Reading mutations at a nanobody interface

The target is a Phage-Barnase-EndoU-ColicinE5/D-RelE like nuclease 4 domain-containing protein from Bacillota.

Target sequence: MVEQSFKERVRLKLMNCAVLYYELLVQKDYLIFSREFKYQKYYIVSAFEDNFLHLTGVHTNLQAKNFFEKCYQKTLEDGDFEINDKSQKGSVRRKMSVLENAIQIFSSEAIVVEENFNKNRISCSFASSDKVCTIGFTKTKLAKPQTILKGYQLHDEVKVDLILSRNKGETDFQTVVYNTLDMTLEECMELIKTK

Starting nanobody, numbered sequentially along the chain: QVQLQESGGGSVQAGGSLRLSCVASGSLSSFNFLDWYRQAPGKQRELVAGITSKGRTNYGDFVKGRFTISRDNAKNTVYLQMDSLKPEDTAVYYCAALDLPEGEPQKTYWGHGTQVTVSS

Structure prediction before any mutation:
Amino acid sequence: MVEQSFKERVRLKLMNCAVLYYELLVQKDYLIFSREFKYQKYYIVSAFEDNFLHLTGVHTNLQAKNFFEKCYQKTLEDGDFEINDKSQKGSVRRKMSVLENAIQIFSSEAIVVEENFNKNRISCSFASSDKVCTIGFTKTKLAKPQTILKGYQLHDEVKVDLILSRNKGETDFQTVVYNTLDMTLEECMELIKTK
Amino acid sequence: QVQLQESGGGSVQAGGSLRLSCVASGSLSSFNFLDWYRQAPGKQRELVAGITSKGRTNYGDFVKGRFTISRDNAKNTVYLQMDSLKPEDTAVYYCAALDLPEGEPQKTYWGHGTQVTVSS
């Protein structure tokens, strides 16, 4: 059996994770609510194809959207990306070890959130974690995945009460993804209603 | 504006029971959540139990069926029945009432706390 190089293992992981990322994050938006949030009532995550590259830690000369498209179509080639030095290799290894978990963070029953998360000179509106990974989100109204970290990195987290989803392009959040309150969909929508 | 006062704390042996009460100076019916929190020395405050205006309840993972939250709107009172108490349950227990105003973060009204001590 021929042993795969580290770069080849990364290439295959990127392509497999791109499919999952598209299905779970690109096609859907998520609303995250906790009664313990201090800065906003809730947060909305709305990821796009070009938000995938920054989670990987690899370098590429491709535009971020084109990089994603090659990963998703299973056409990513060895020459399409680089892992430039030993420090980057370590970072990429850590990110690859948790990328699949990070993509599925909103399916985790152990999810917690820290608002105004700062790590390694990166500032996030909030970060979510389970026992495996930490994922930070941008400070925009519709937050984007910004960074992933291996392991539990939060220090001032709160429990999540509710996660709702919608298909991209819809206005209403009509799917319950996570619900610690044993509430009906109607009750969840009423709780979140801004007016 | 709403004032909350806890009572029912005290010392009890492991395996024992206590019932905490939280009386409000005004109506509780307008709040989205009525909660009990606890804080042990050197630890972060953590949610023990909550109840919504429609009676839906939730509990911290450590509760494991040992505690029951309830409310009596006529008496403006929230209760926490605590059974099978463990030394790890020793903490100051706080009542909280949460209002979720439109376009702003939640507003929380806190009680003064009541000490619960569970000896082994």

Every structure and outcome here is a computed prediction, not a laboratory measurement.

Problem: What does D99->E + Q106->N, both in the nanobody's CDR3, do to the starting design?

Solution: It is predicted to strengthen binding, and this mutant becomes the parent sequence. Position 99 has no steady target contact before or after. Q106 lay against target R35, whereas the shorter N106 hydrogen-bonds to the backbone of target F37. Nanobody K54 also gains a salt bridge to target E190, while D61 loses one to target K159. The shorter amide may suit this loop, but neither mutation is tested alone.

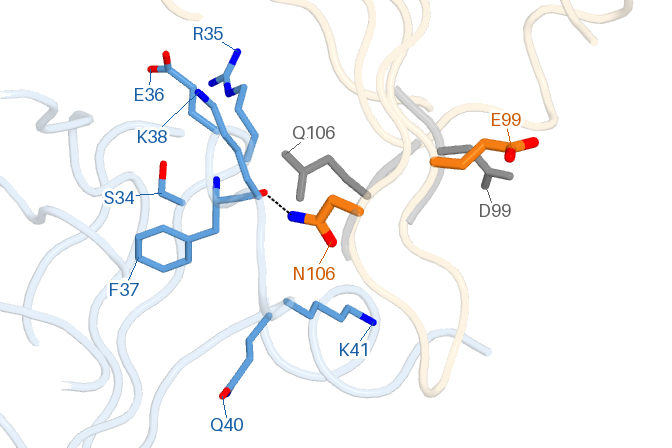
Q106->N and D99->E, with old side chains in gray, new ones in orange, and target residues including R35 and F37 in blue. In every panel, a dashed line is a polar contact in that particular model; the text counts only contacts that most of the models share.

Problem: How does K54->N + E102->Y, in CDR2 and CDR3, compare with the parent sequence?

Solution: It scores far below and is dropped. K54 rested on target E187 and paired with E190; neutral N54 only grazes E187. Y102 extends the glutamate's contact with target K195 to K193 and T194, but N106 loses its backbone bond. Lost charge pairing or the bulky ring could be responsible.

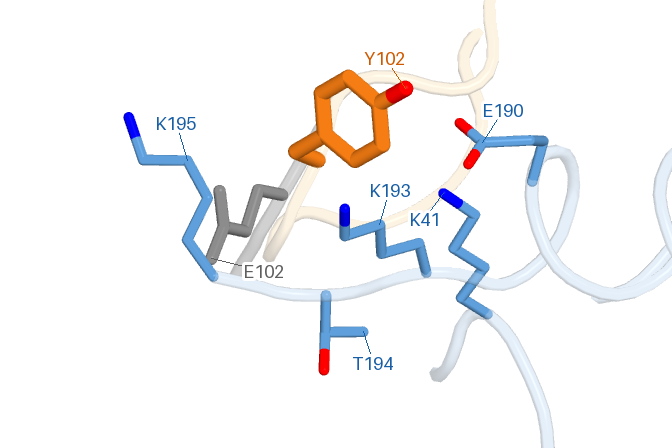
E102->Y beside target K193, T194 and K195.

Problem: What follows from R56->H + E102->M, also in CDR2 and CDR3?

Solution: Affinity is expected to fall, so the parent sequence stays. R56 hydrogen-bonds to the backbone of target D182, lies on M183 and forms a salt bridge with E187. H56 keeps M183 and hydrogen-bonds to E187 and the L181 backbone, but a mostly neutral ring probably replaces the charge poorly. M102 only brushes target K193 to K195, and the K54 salt bridge and N106 backbone bond disappear.

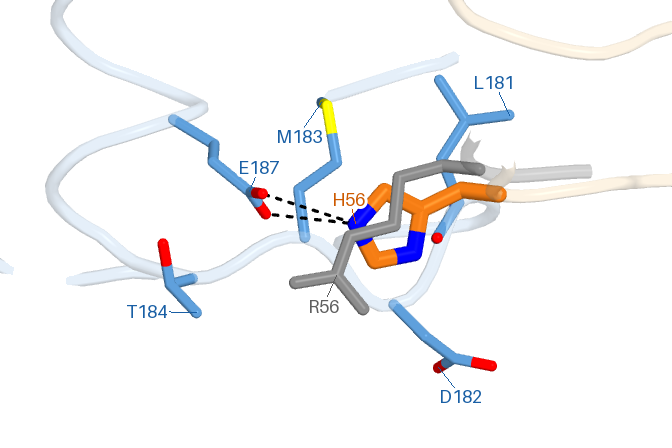
R56->H among target L181, D182, M183 and E187.

Problem: What happens with R56->V + L100->V, placing valine in CDR2 and CDR3?

Solution: Predicted binding weakens sharply, and no reliable pose emerges. Valine cannot make the polar bonds of R56, and it has less reach than L100, which sits against target F33 and L191. Either loss could matter.

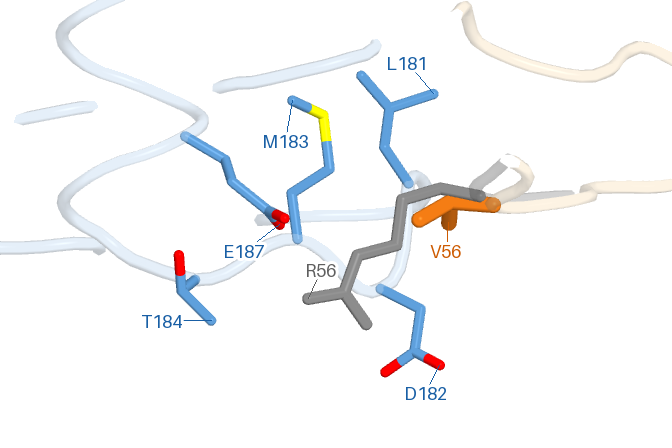
R56->V near target D182, M183 and E187.

Problem: How does the nanobody fare with F33->W + T52->Y, in CDR1 and CDR2?

Solution: The mutant scores well below the parent sequence. Nanobody F33 touches target F33, R35, L181 and L191; W33 retains only R35 and L181. Y52 presses on target M183 and L191, where threonine merely skimmed M183. Two enlarged rings may crowd this hydrophobic patch, despite the added contacts.

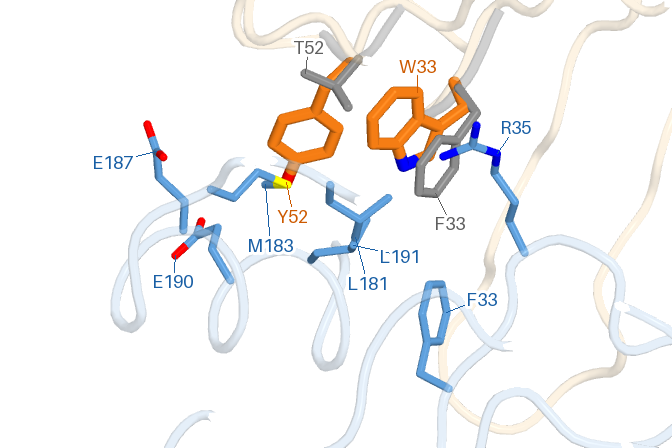
F33->W and T52->Y around target F33, R35, L181, M183 and L191.

Problem: What is the effect of R56->L + E102->R, which removes an arginine from CDR2 and adds one to CDR3?

Solution: A large reduction in affinity is expected, with no dependable pose. Leucine could cover target M183 but cannot bond to D182 or E187. Position 102 lay against target K195, which might repel an arginine. The two effects cannot be separated.

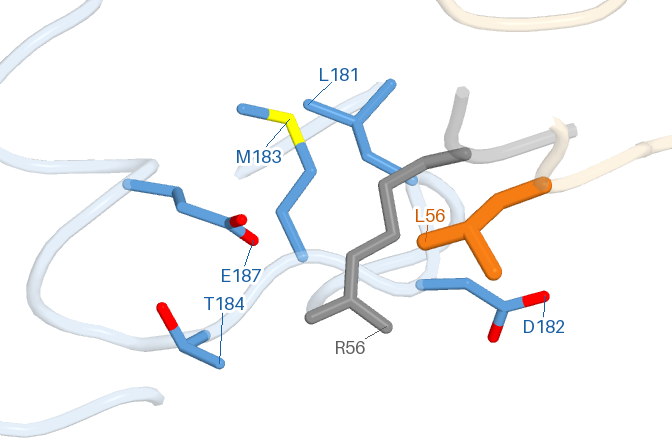
R56->L near target D182, M183 and E187.

Problem: Where does R56->W + P101->N, in CDR2 and CDR3, leave the design?

Solution: It lands far below the parent sequence, and the model cannot place it with confidence. Tryptophan offers surface but no charge for target E187. P101 has no steady target contact, though replacing it may loosen CDR3.

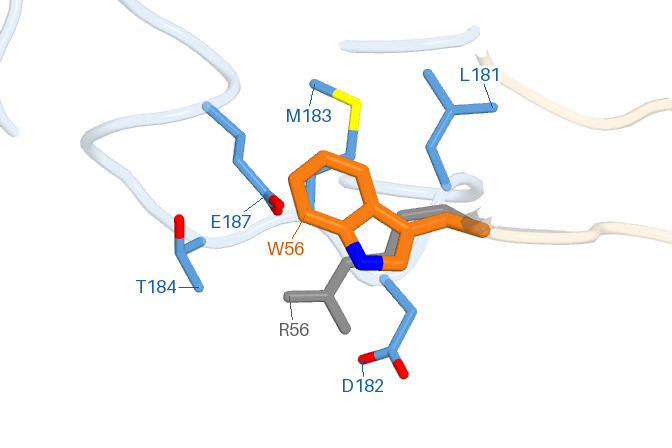
R56->W, laid onto the parent sequence's pose, near target D182, M183 and E187.

Problem: What does P105->N do on its own in CDR3?

Solution: Predicted binding is about unchanged, and the parent sequence is retained. Proline lightly touches target K38 and Y39, and asparagine does likewise, adding Q40. The backbones of nanobody L100 and P101 gain hydrogen bonds to target K41, while N106 loses its bond to F37. These shifts may cancel.

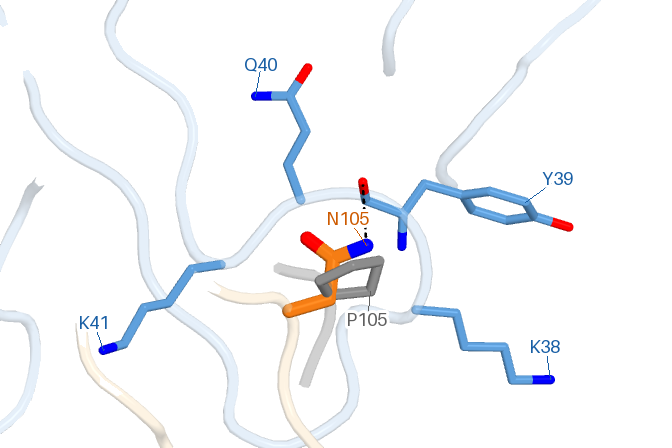
P105->N beside target K38, Y39, Q40 and K41.

Problem: How does N58->G + L100->P, in CDR2 and CDR3, turn out?

Solution: It is predicted to weaken binding greatly, leaving no trustworthy pose. Glycine removes the amide that hydrogen-bonds to target R35. Proline replaces the leucine resting on target F33 and L191 and restricts the backbone. Either could undo the fit.

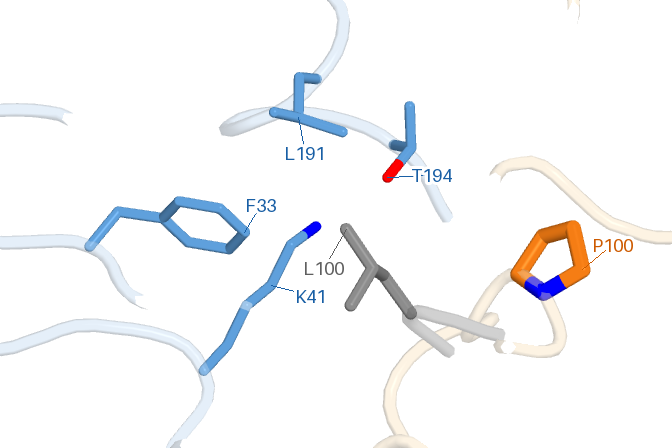
L100->P, laid onto the parent sequence's pose, near target F33 and L191.

Problem: What comes of N32->T in CDR1?

Solution: It scores level with the parent sequence and is not kept. N32 only grazes target L191 and T194, and T32 grazes L191 alone. Exchanging small polar residues at this margin seems to matter little.

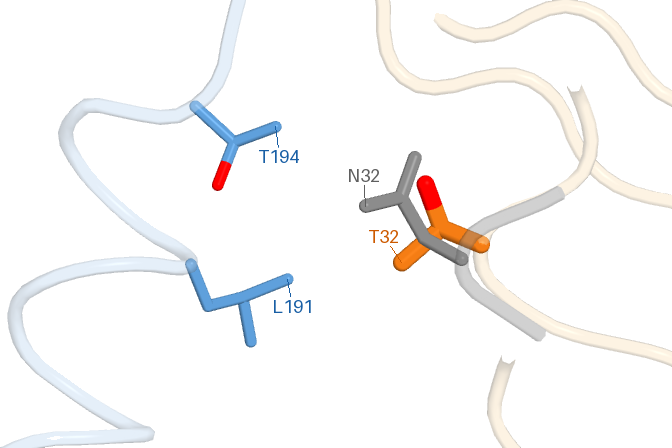
N32->T near target L191 and T194.

Problem: What does E102->P do in CDR3?

Solution: It is expected to enhance affinity, and this mutant becomes the parent sequence. Glutamate lay on target K195 alone, while proline lies along K193, T194 and K195. Nanobody T52 and R56 gain contact with target L181, and N58 hydrogen-bonds to T180. The K54 bridge to target E190, the N106 bond to target F37 and the contact between the two F33 rings are lost, so none appears essential. Tyrosine reached the same three terminal residues in a mutant that scored poorly, so proline may help by also stiffening the loop.

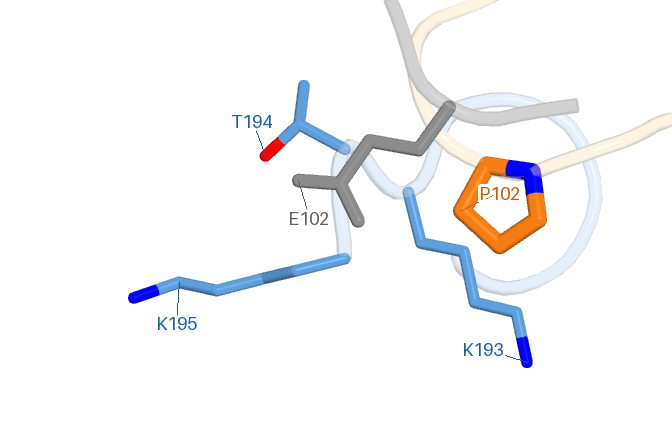
E102->P against target K193, T194 and K195.

Problem: How does S30->G in CDR1 compare with this parent sequence?

Solution: No real change in affinity is predicted, and serine stays. Neither residue holds a steady contact with the target. Framework D61 loses a salt bridge to target K159 that the parent sequence had regained, suggesting that this pair contributes little.

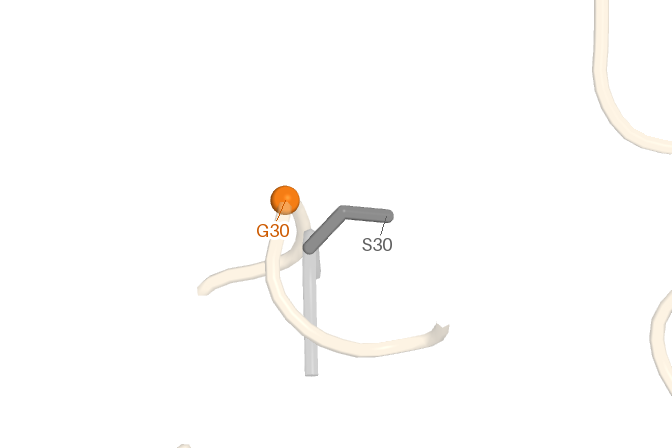
S30->G, with no target residue close enough to be drawn.

Problem: What is the result of T52->I + P105->G, in CDR2 and CDR3?

Solution: The mutant falls far below the parent sequence. I52 adds target M183 to threonine's contact with L181. G105 gives up proline's seat on target Y39 and only skims F37 through K41. Nanobody E104 and N106 gain backbone bonds, but CDR2 loses the contacts of K54, R56 and N58 with target E187, L181 and T180, respectively. Crowding at 52 or a floppier CDR3 could explain the drop.

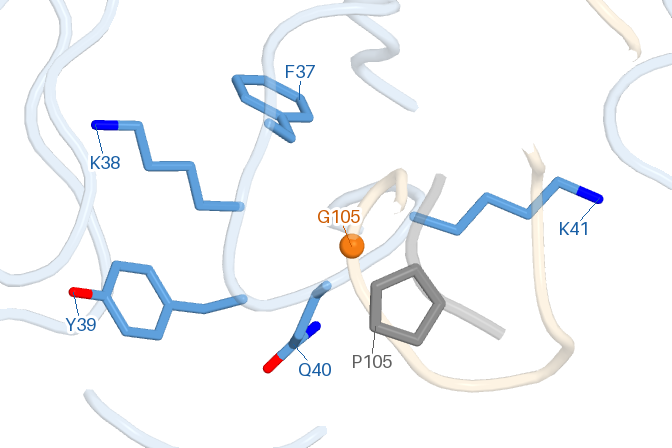
P105->G beside the target loop from F37 to K41.

Problem: What does R56->Y do alone in CDR2?

Solution: It is predicted to weaken binding, so arginine stays. Tyrosine still lies against target D182, M183 and E187, but it loses L181 and the D182 backbone bond, and a hydrogen bond replaces the E187 salt bridge. CDR3 also loses contacts with target K193. This single mutation suggests that arginine's charge and hydrogen bonding matter beyond filling space.

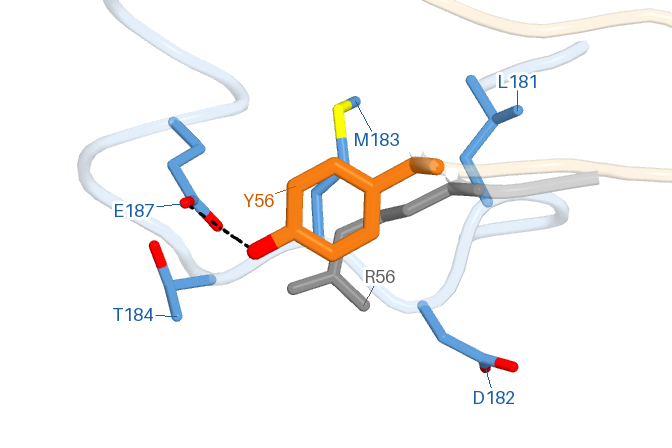
R56->Y among target L181, D182, M183 and E187.

Problem: How does D35->E, at the end of CDR1, fare?

Solution: Expected affinity drops steeply, and no convincing pose is found. Nanobody D35 sits against target R35 and forms a salt bridge with it. Glutamate keeps the charge but adds a methylene, which probably puts the carboxylate out of position.

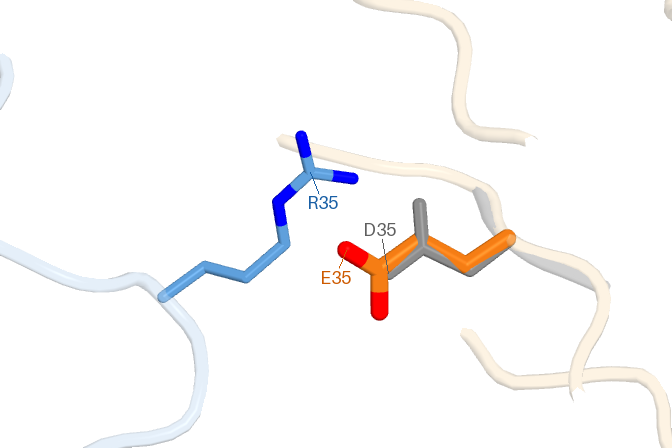
D35->E, laid onto the parent sequence's pose, near target R35.

Problem: And what about D35->N?

Solution: This mutant scores far below the parent sequence too, again without a reliable pose. Asparagine keeps the size of aspartate but lacks the charge for target R35. Together, the two mutants suggest that this site needs both short reach and negative charge.

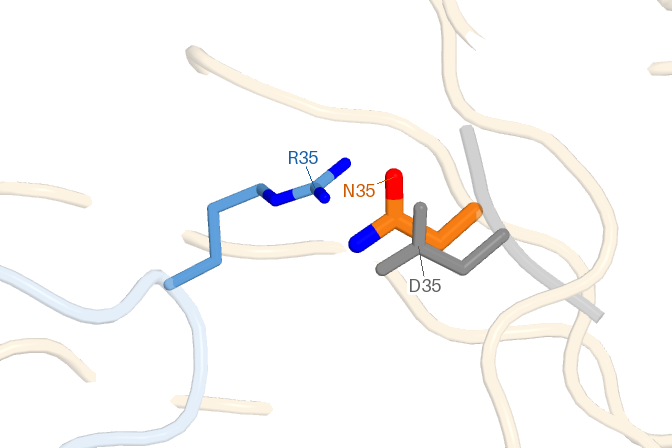
D35->N near target R35.

Problem: What happens with F33->P + R56->N, in CDR1 and CDR2?

Solution: Binding is predicted to weaken severely, and the pose is unresolved. Proline removes the ring lying on target R35, L181 and L191. Asparagine is neutral and probably too short to span target D182 and E187. The cost cannot be divided between them.

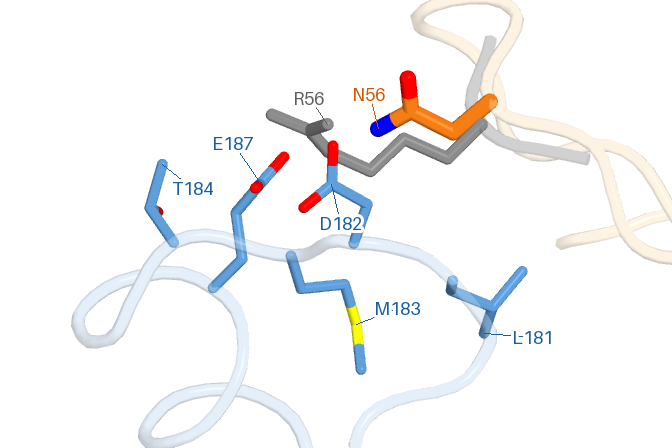
R56->N, laid onto the parent sequence's pose, near target D182, M183 and E187.

The best design overall carries D99->E + E102->P + Q106->N. It scores far above the start, with a moderately confident predicted interface.

Final sequence: QVQLQESGGGSVQAGGSLRLSCVASGSLSSFNFLDWYRQAPGKQRELVAGITSKGRTNYGDFVKGRFTISRDNAKNTVYLQMDSLKPEDTAVYYCAALELPPGEPNKTYWGHGTQVTVSS

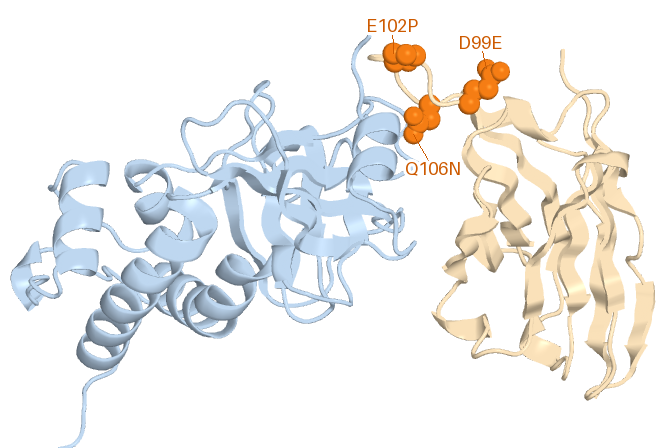
The whole final complex, with the target in pale blue, the nanobody in pale orange and the changed side chains as orange spheres.

What, then, does this target want? The predictions favor a short acid, nanobody D35, facing target R35, with F33, N58, L98 and N106 gathered around that same arginine. They also favor nanobody R56, whose long, positive side chain reaches target E187 and the D182 backbone. Single mutations support D35 and R56 directly.

On the hydrophobic patch of target F33, L181 and L191, the predictions favor nanobody F33 and L100, with a small T52 alongside, although the evidence comes only from paired mutations. In CDR3 they favor proline at 102 against target K193 to K195. They also favor the pairing of E99 with N106, which in the final model hydrogen-bonds to target K41 and the backbone of S34 and R35.

Nanobody positions 30, 32 and 105 each tolerate the one substitution tried alone. The predictions argue against lengthening or neutralizing D35 and against replacing R56. More tentatively, they discourage enlarging 33 and 52, shortening L100, or putting glycine at 58 or 105.